Reshaping a nanobody against a Ruminococcus DUF7832 protein

A tryptophan presents its broad indole ring from a helix of the target, a DUF7832 domain-containing protein from Ruminococcus. Charged side chains follow along that helix, and more aromatic rings lie nearby. The binder is a 120-residue nanobody. All structures and binding outcomes here come from computation rather than measurement.

Target sequence: MAVDKADWHWDDTEKLYRKTNNVKGELTEEQQEEIWLLASNHIGLFLRWLIDRGFNELIDESDEESCVQVREGKMSGAEYLMHILDGAFCENDIKPNVRDFAVNYYDKQYFNDYGKTCPAKDLCVPCYSFISGDDDYNALRPLIDEAYEEYCREK

Starting nanobody: QVQLQESGGGLVQAGGSLRLSCAASGSNISDYAMGWYRQAPGKEREFVAGILGRGMKFYADSVKGRFTISRDNDTVYLQMNSLKPEDTAVYYCAAVHFLEMTSLEDFDYWGQGTQVTVSS

Backbone model:
């Protein structure tokens, strides 16, 4: 079962991208790639947290090299989503013992925490308007860690 | 033009549950972020929950864990569990075009409100 997918966000992201960049007509391949990454940025930061904690599930052991690149900040979580997971973040991408926390937190709290770390912290819409770097992730990570630790105390 | 109609309010005892609905109509309603606000007597209107895009969900701290926002096409829902007397208020549905949204507090369209009363 999908938790989230990049293509669920494409239409809104494309509309914002076109407005922001005054783009009309056909999108270039580079513009399409950028829109996909913008659409999946919020998914990618959560995936990076899962990967950093070793809470992600690997279907293929060859994907471990990509996970190392994500942990080192050489590949973004959004790039991992698009290139390794084919744009779909599913419950089975999460280790079973973390899955209950991850699905509930993502649904009920993650977007509040994600929003606090956006460059324009007062705006919800910027969630589709920027690509996060290591500084953004490092601001977000402690919030997710705290939520996970609280879940573990209440379990 | 966007038109919003709330329903599902009523009287409930503390610890109970209610489900609010907001039917939205207008051109391109799928392009609108939607949310719920509430106003208790003598207090300022406050944000409760919002839903942006296809599922980015935001909640006020006072309702986190108890309330769930969801959306099915042109209808937005607020499932309210573990209700407290402090949740007593008129609940308003609100909408804003996502391209014009600047904060969770800058909604352009509002419903007429539905009363929720939680007795102790």

Residues are numbered sequentially along each chain, without an antibody numbering scheme. Every replacement is in the binder, and each variant is built on and compared with the current lead, the best design so far.

Binding by the F58L, L99I variant is predicted to trail that of the starting design. In CDR2, L58 keeps the phenylalanine's contacts with target F111 and N112. In CDR3, I99 keeps the backbone hydrogen bond to target K19 but trades target L16 for K15, while binder M101 loses target C124. Either replacement could be responsible, and neither is kept.

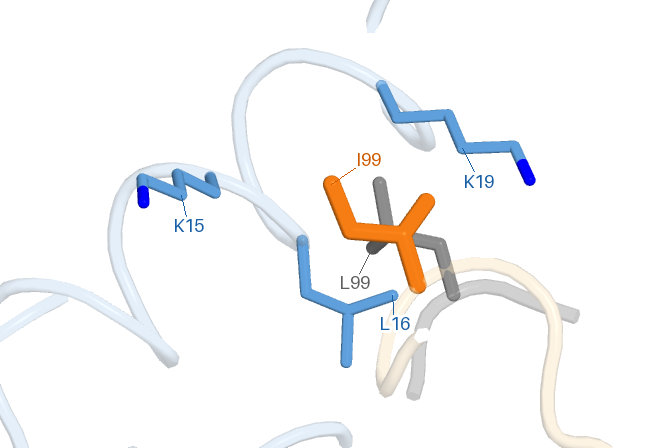
L99I beside target K15, L16 and K19, with the old side chain gray, the new one orange and target residues blue. Each close-up shows one of several predicted models, with close polar atoms joined by dashes; the text counts only contacts that most of the models share.

If F98K is applied, predicted binding goes up. The CDR3 phenylalanine lies against target D12 and K15. Lysine gives up K15 but forms a salt bridge with D12, and this charge pairing probably explains the gain. The variant becomes the current lead.

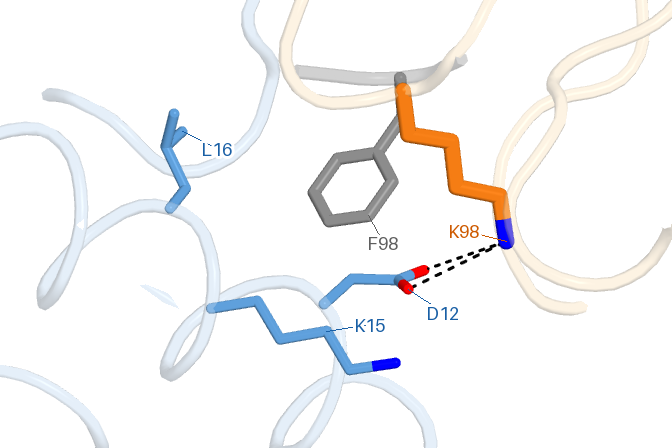
F98K with target D12, K15 and L16.

The R54P, K98F variant has a tighter modelled grip than the current lead and takes its place. Restoring F98 removes the new salt bridge, while P54 in CDR2 touches target H9 as well as the W8 that arginine reached. Only R54P now separates this design from the start, so proline earns the credit for that overall gain. Its compact ring may suit the two aromatic side chains and steady the loop. K98 is not tested alongside it.

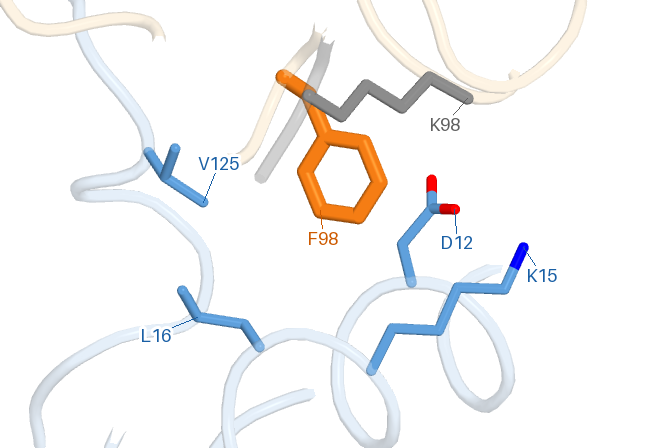
K98F with target D12, K15, L16 and V125.

Put simply, F98W is expected to make the binder stick less tightly. Tryptophan retains target D12 and reaches L16 and Y128, but leaves K15. Touching more residues need not mean a better fit, and the larger ring may sit awkwardly against the helix. F98 stays.

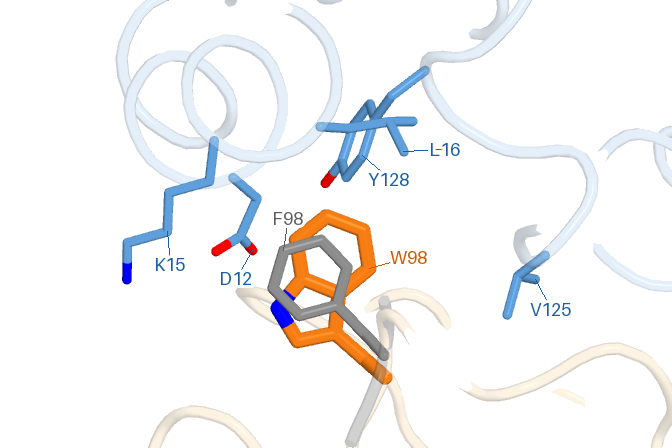
F98W with target D12, K15, L16, V125 and Y128.

Computed binding by the M101I variant resembles that of the current lead. Both CDR3 side chains rest on C124 in a target loop, so one nonpolar group appears to substitute for the other. M101 is retained.

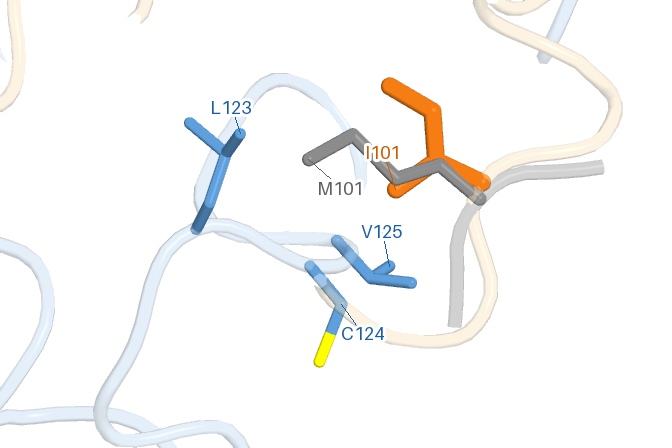
M101I with target L123, C124 and V125.

With P54I and M101V applied together, predicted binding falls sharply. I54 keeps target W8 but loses H9, and the shorter V101 moves from target C124 to V125. Losing proline's fit is a plausible cause, although valine may contribute. Both are discarded.

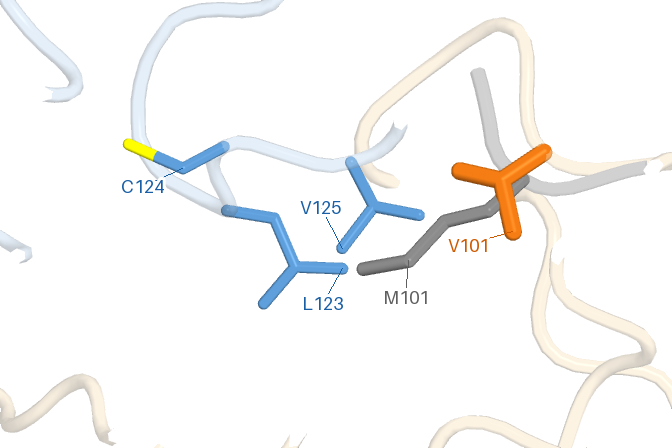
M101V with target L123, C124 and V125.

The G53Q variant's modelled grip is looser than before. This CDR2 glycine only grazes target D12, whereas glutamine hydrogen-bonds to it and lies against target H9. Binder P54, however, loses H9. The added side chain seems to displace a useful neighbor, and glycine stays.

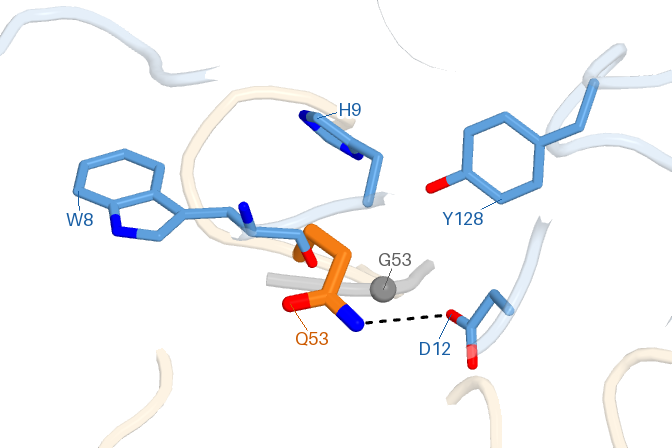
G53Q with target W8, H9, D12 and Y128.

F98W combined with L104P is expected to make the binder stick less tightly. W98 again exchanges target K15 for L16 and Y128, while CDR3 position 104 shifts from target L123 to C124. Since F98W is unfavorable alone, proline's own effect is unclear. Neither is carried forward.

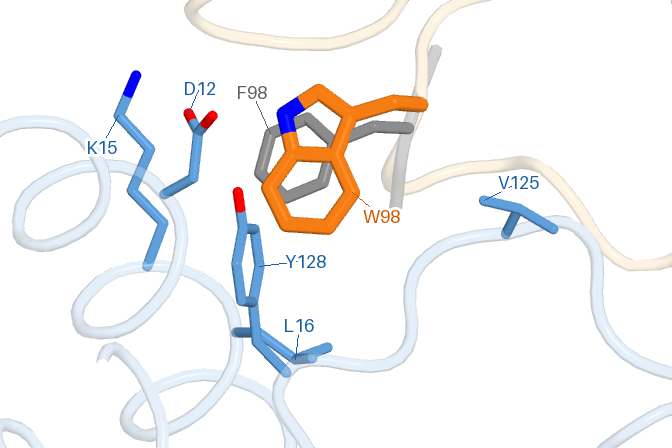
F98W with target D12, K15, L16, V125 and Y128.

Predicted binding by the F98Y, M101L variant falls far behind that of the current lead. The original residues touch target D12, K15 and C124, but the variant cannot be placed reliably on the target. Contacts therefore cannot explain why an added hydroxyl and a conservative nonpolar swap cost so much. Both are dropped.

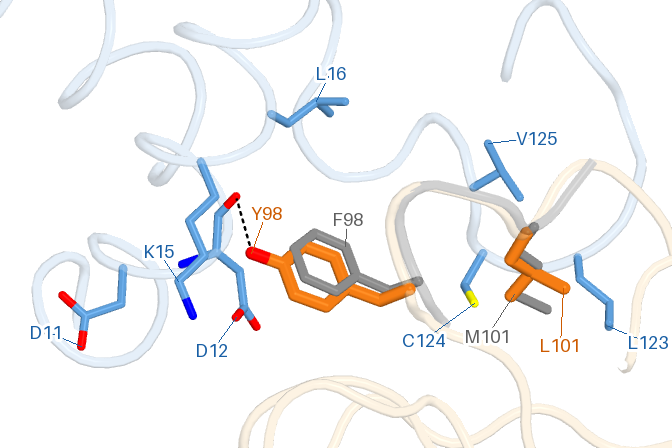
F98Y and M101L with target D12, K15, L16 and L123 to V125.

If D31Y is applied, computed binding goes down steeply. This CDR1 aspartate forms a salt bridge with target K15, despite lying near the like charge of target D12. The variant's position on the target is uncertain, so losing the bridge and adding bulk are only possible explanations. D31 remains.

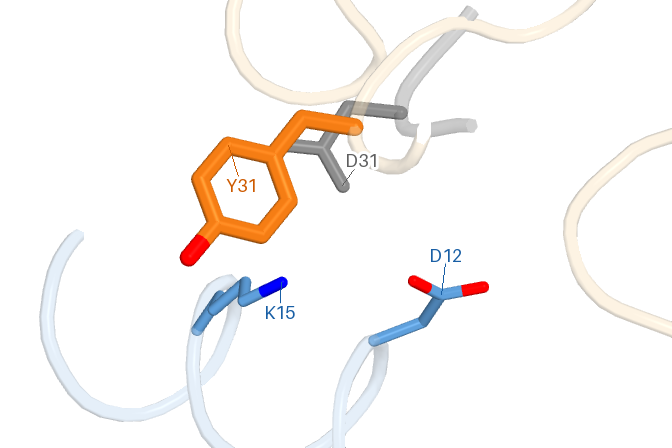
D31Y with target D12 and K15.

The G55V, L104F variant grips more tightly in the model and becomes the current lead. In CDR2, glycine scarcely reaches target F111, whereas valine nestles against F111, W8 and the strand residue D4. F104 keeps leucine's contact with target L123. Filling the space beside the aromatic rings is an attractive explanation, but neither replacement is tested alone.

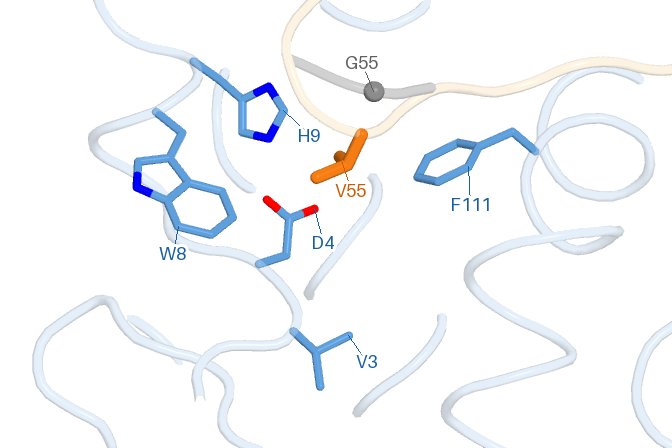
G55V with target V3, D4, W8, H9 and F111.

Put simply, V55W is predicted to loosen the binder's hold. Tryptophan meets target W8 and H9 but gives up D4 and F111, and binder P54 loses both W8 and H9. The indole appears too large for valine's niche and takes over proline's partners. V55 stays.

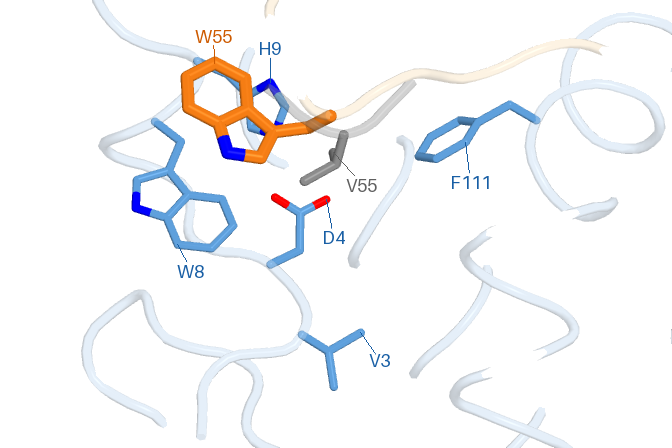
V55W with target V3, D4, W8, H9 and F111.

Modelled binding by the Y59F, D108A variant roughly matches that of the current lead. In CDR2, F59 still lies against target K108, and its backbone still hydrogen-bonds to target N112, an interaction that needs no side-chain hydroxyl. Binder position 108, in CDR3, makes no lasting contact as either residue. The lead is unchanged.

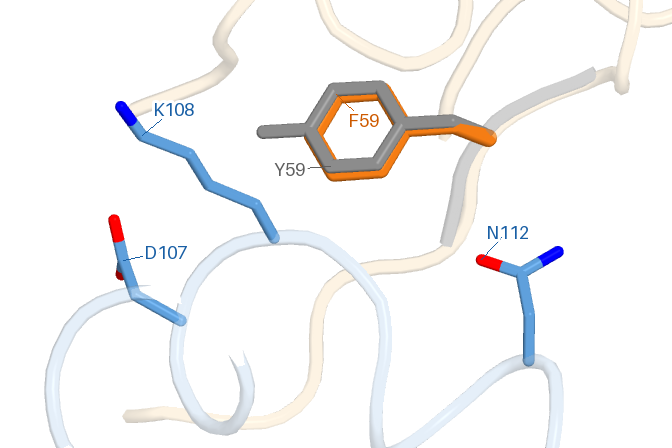
Y59F with target D107, K108 and N112.

If Y59V and L99P are applied, binding is expected to go down. V59 preserves the bond to target N112 but loses target K108. P99 only brushes target K15, L16 and K19, all of which leucine rests against, and the backbone hydrogen bond to K19 disappears. Binder F98 also leaves target K15. Both shorter side chains surrender packing, so either may contribute, and neither is kept.

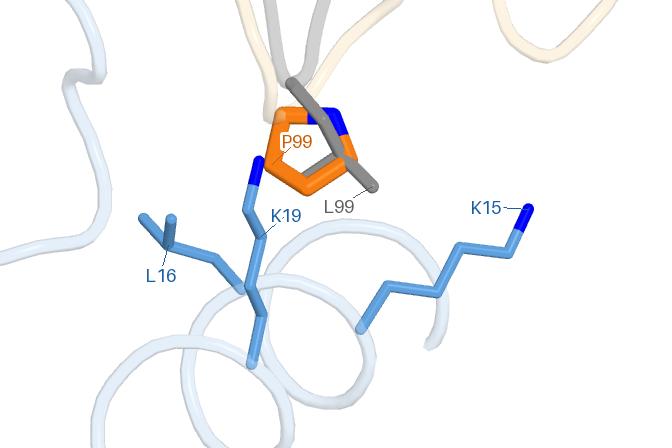
L99P with target K15, L16 and K19.

The V55M, L99E variant's predicted grip is looser than before. M55 keeps valine's partners and adds target H9 and Y106. E99 gains a salt bridge to target K19 but loses the backbone bond to it, and both E99 and F98 lose target K15. These losses may outweigh the gains, though methionine could also crowd its site. The current lead stands.

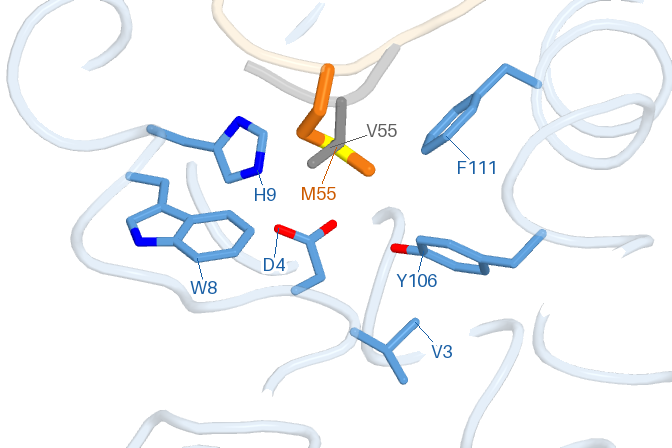
V55M with target D4, W8, H9, Y106 and F111.

M56Y with F58T is computed to make the binder stick less tightly. In CDR2, M56 fits among target H42, F111, C127 and Y128, while tyrosine retains only F111 and adds Y114. T58 keeps target F111 but trades L123 for N112. A rigid ring may be unable to follow methionine's path, although the smaller threonine could also cost packing. Both are rejected.

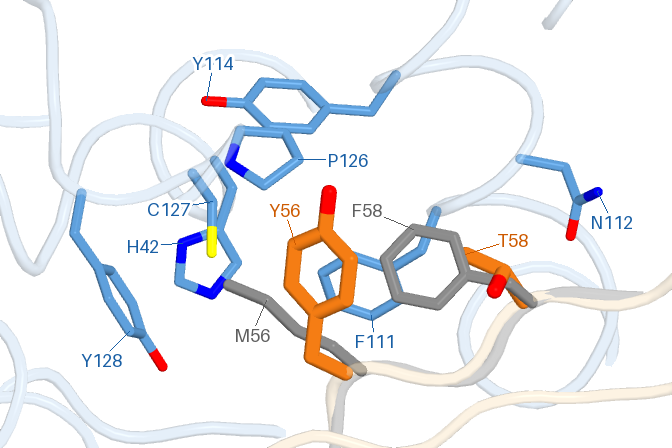
M56Y and F58T with target H42, F111, N112, Y114, C127 and Y128.

The best design overall carries R54P, G55V and L104F. Its modelled interface is confident, and it is predicted to bind far better than the start.

Final nanobody: QVQLQESGGGLVQAGGSLRLSCAASGSNISDYAMGWYRQAPGKEREFVAGILGPVMKFYADSVKGRFTISRDNDTVYLQMNSLKPEDTAVYYCAAVHFLEMTSFEDFDYWGQGTQVTVSS

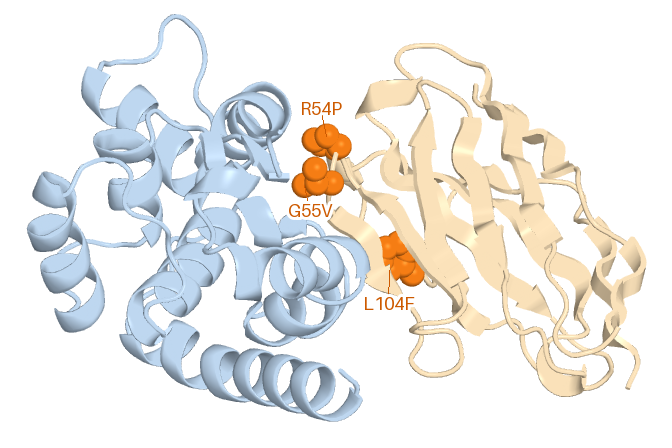
The final complex, with the target pale blue, the binder pale orange and side chains that differ from the start as orange spheres.

The predictions favor a compact, largely nonpolar CDR2 against this target's aromatic residues. Binder G53 leaves room, P54 meets target W8 and H9, and V55 fits between target D4, W8 and F111. Flexible M56 reaches target H42, C127 and Y128, while the rings of binder F58 and Y59 cover target F111 and K108. Binder K57 pairs with target D107, though it is never varied.

Along the charged helix, the models favor an acidic binder residue 31 opposite target K15, and leucine at 99 with its backbone bond to target K19. Binder position 98 accepts phenylalanine, with lysine preferred in the R54 background. Nonpolar binder residues 101 and 104 cover target L123 to V125, and binder E100 pairs with target K19. The clearest things to avoid are tyrosine at 31, glutamine at 53 and tryptophan at 55 or 98. Here, added contacts are predicted to be a poor bargain when they displace ones the binder already makes.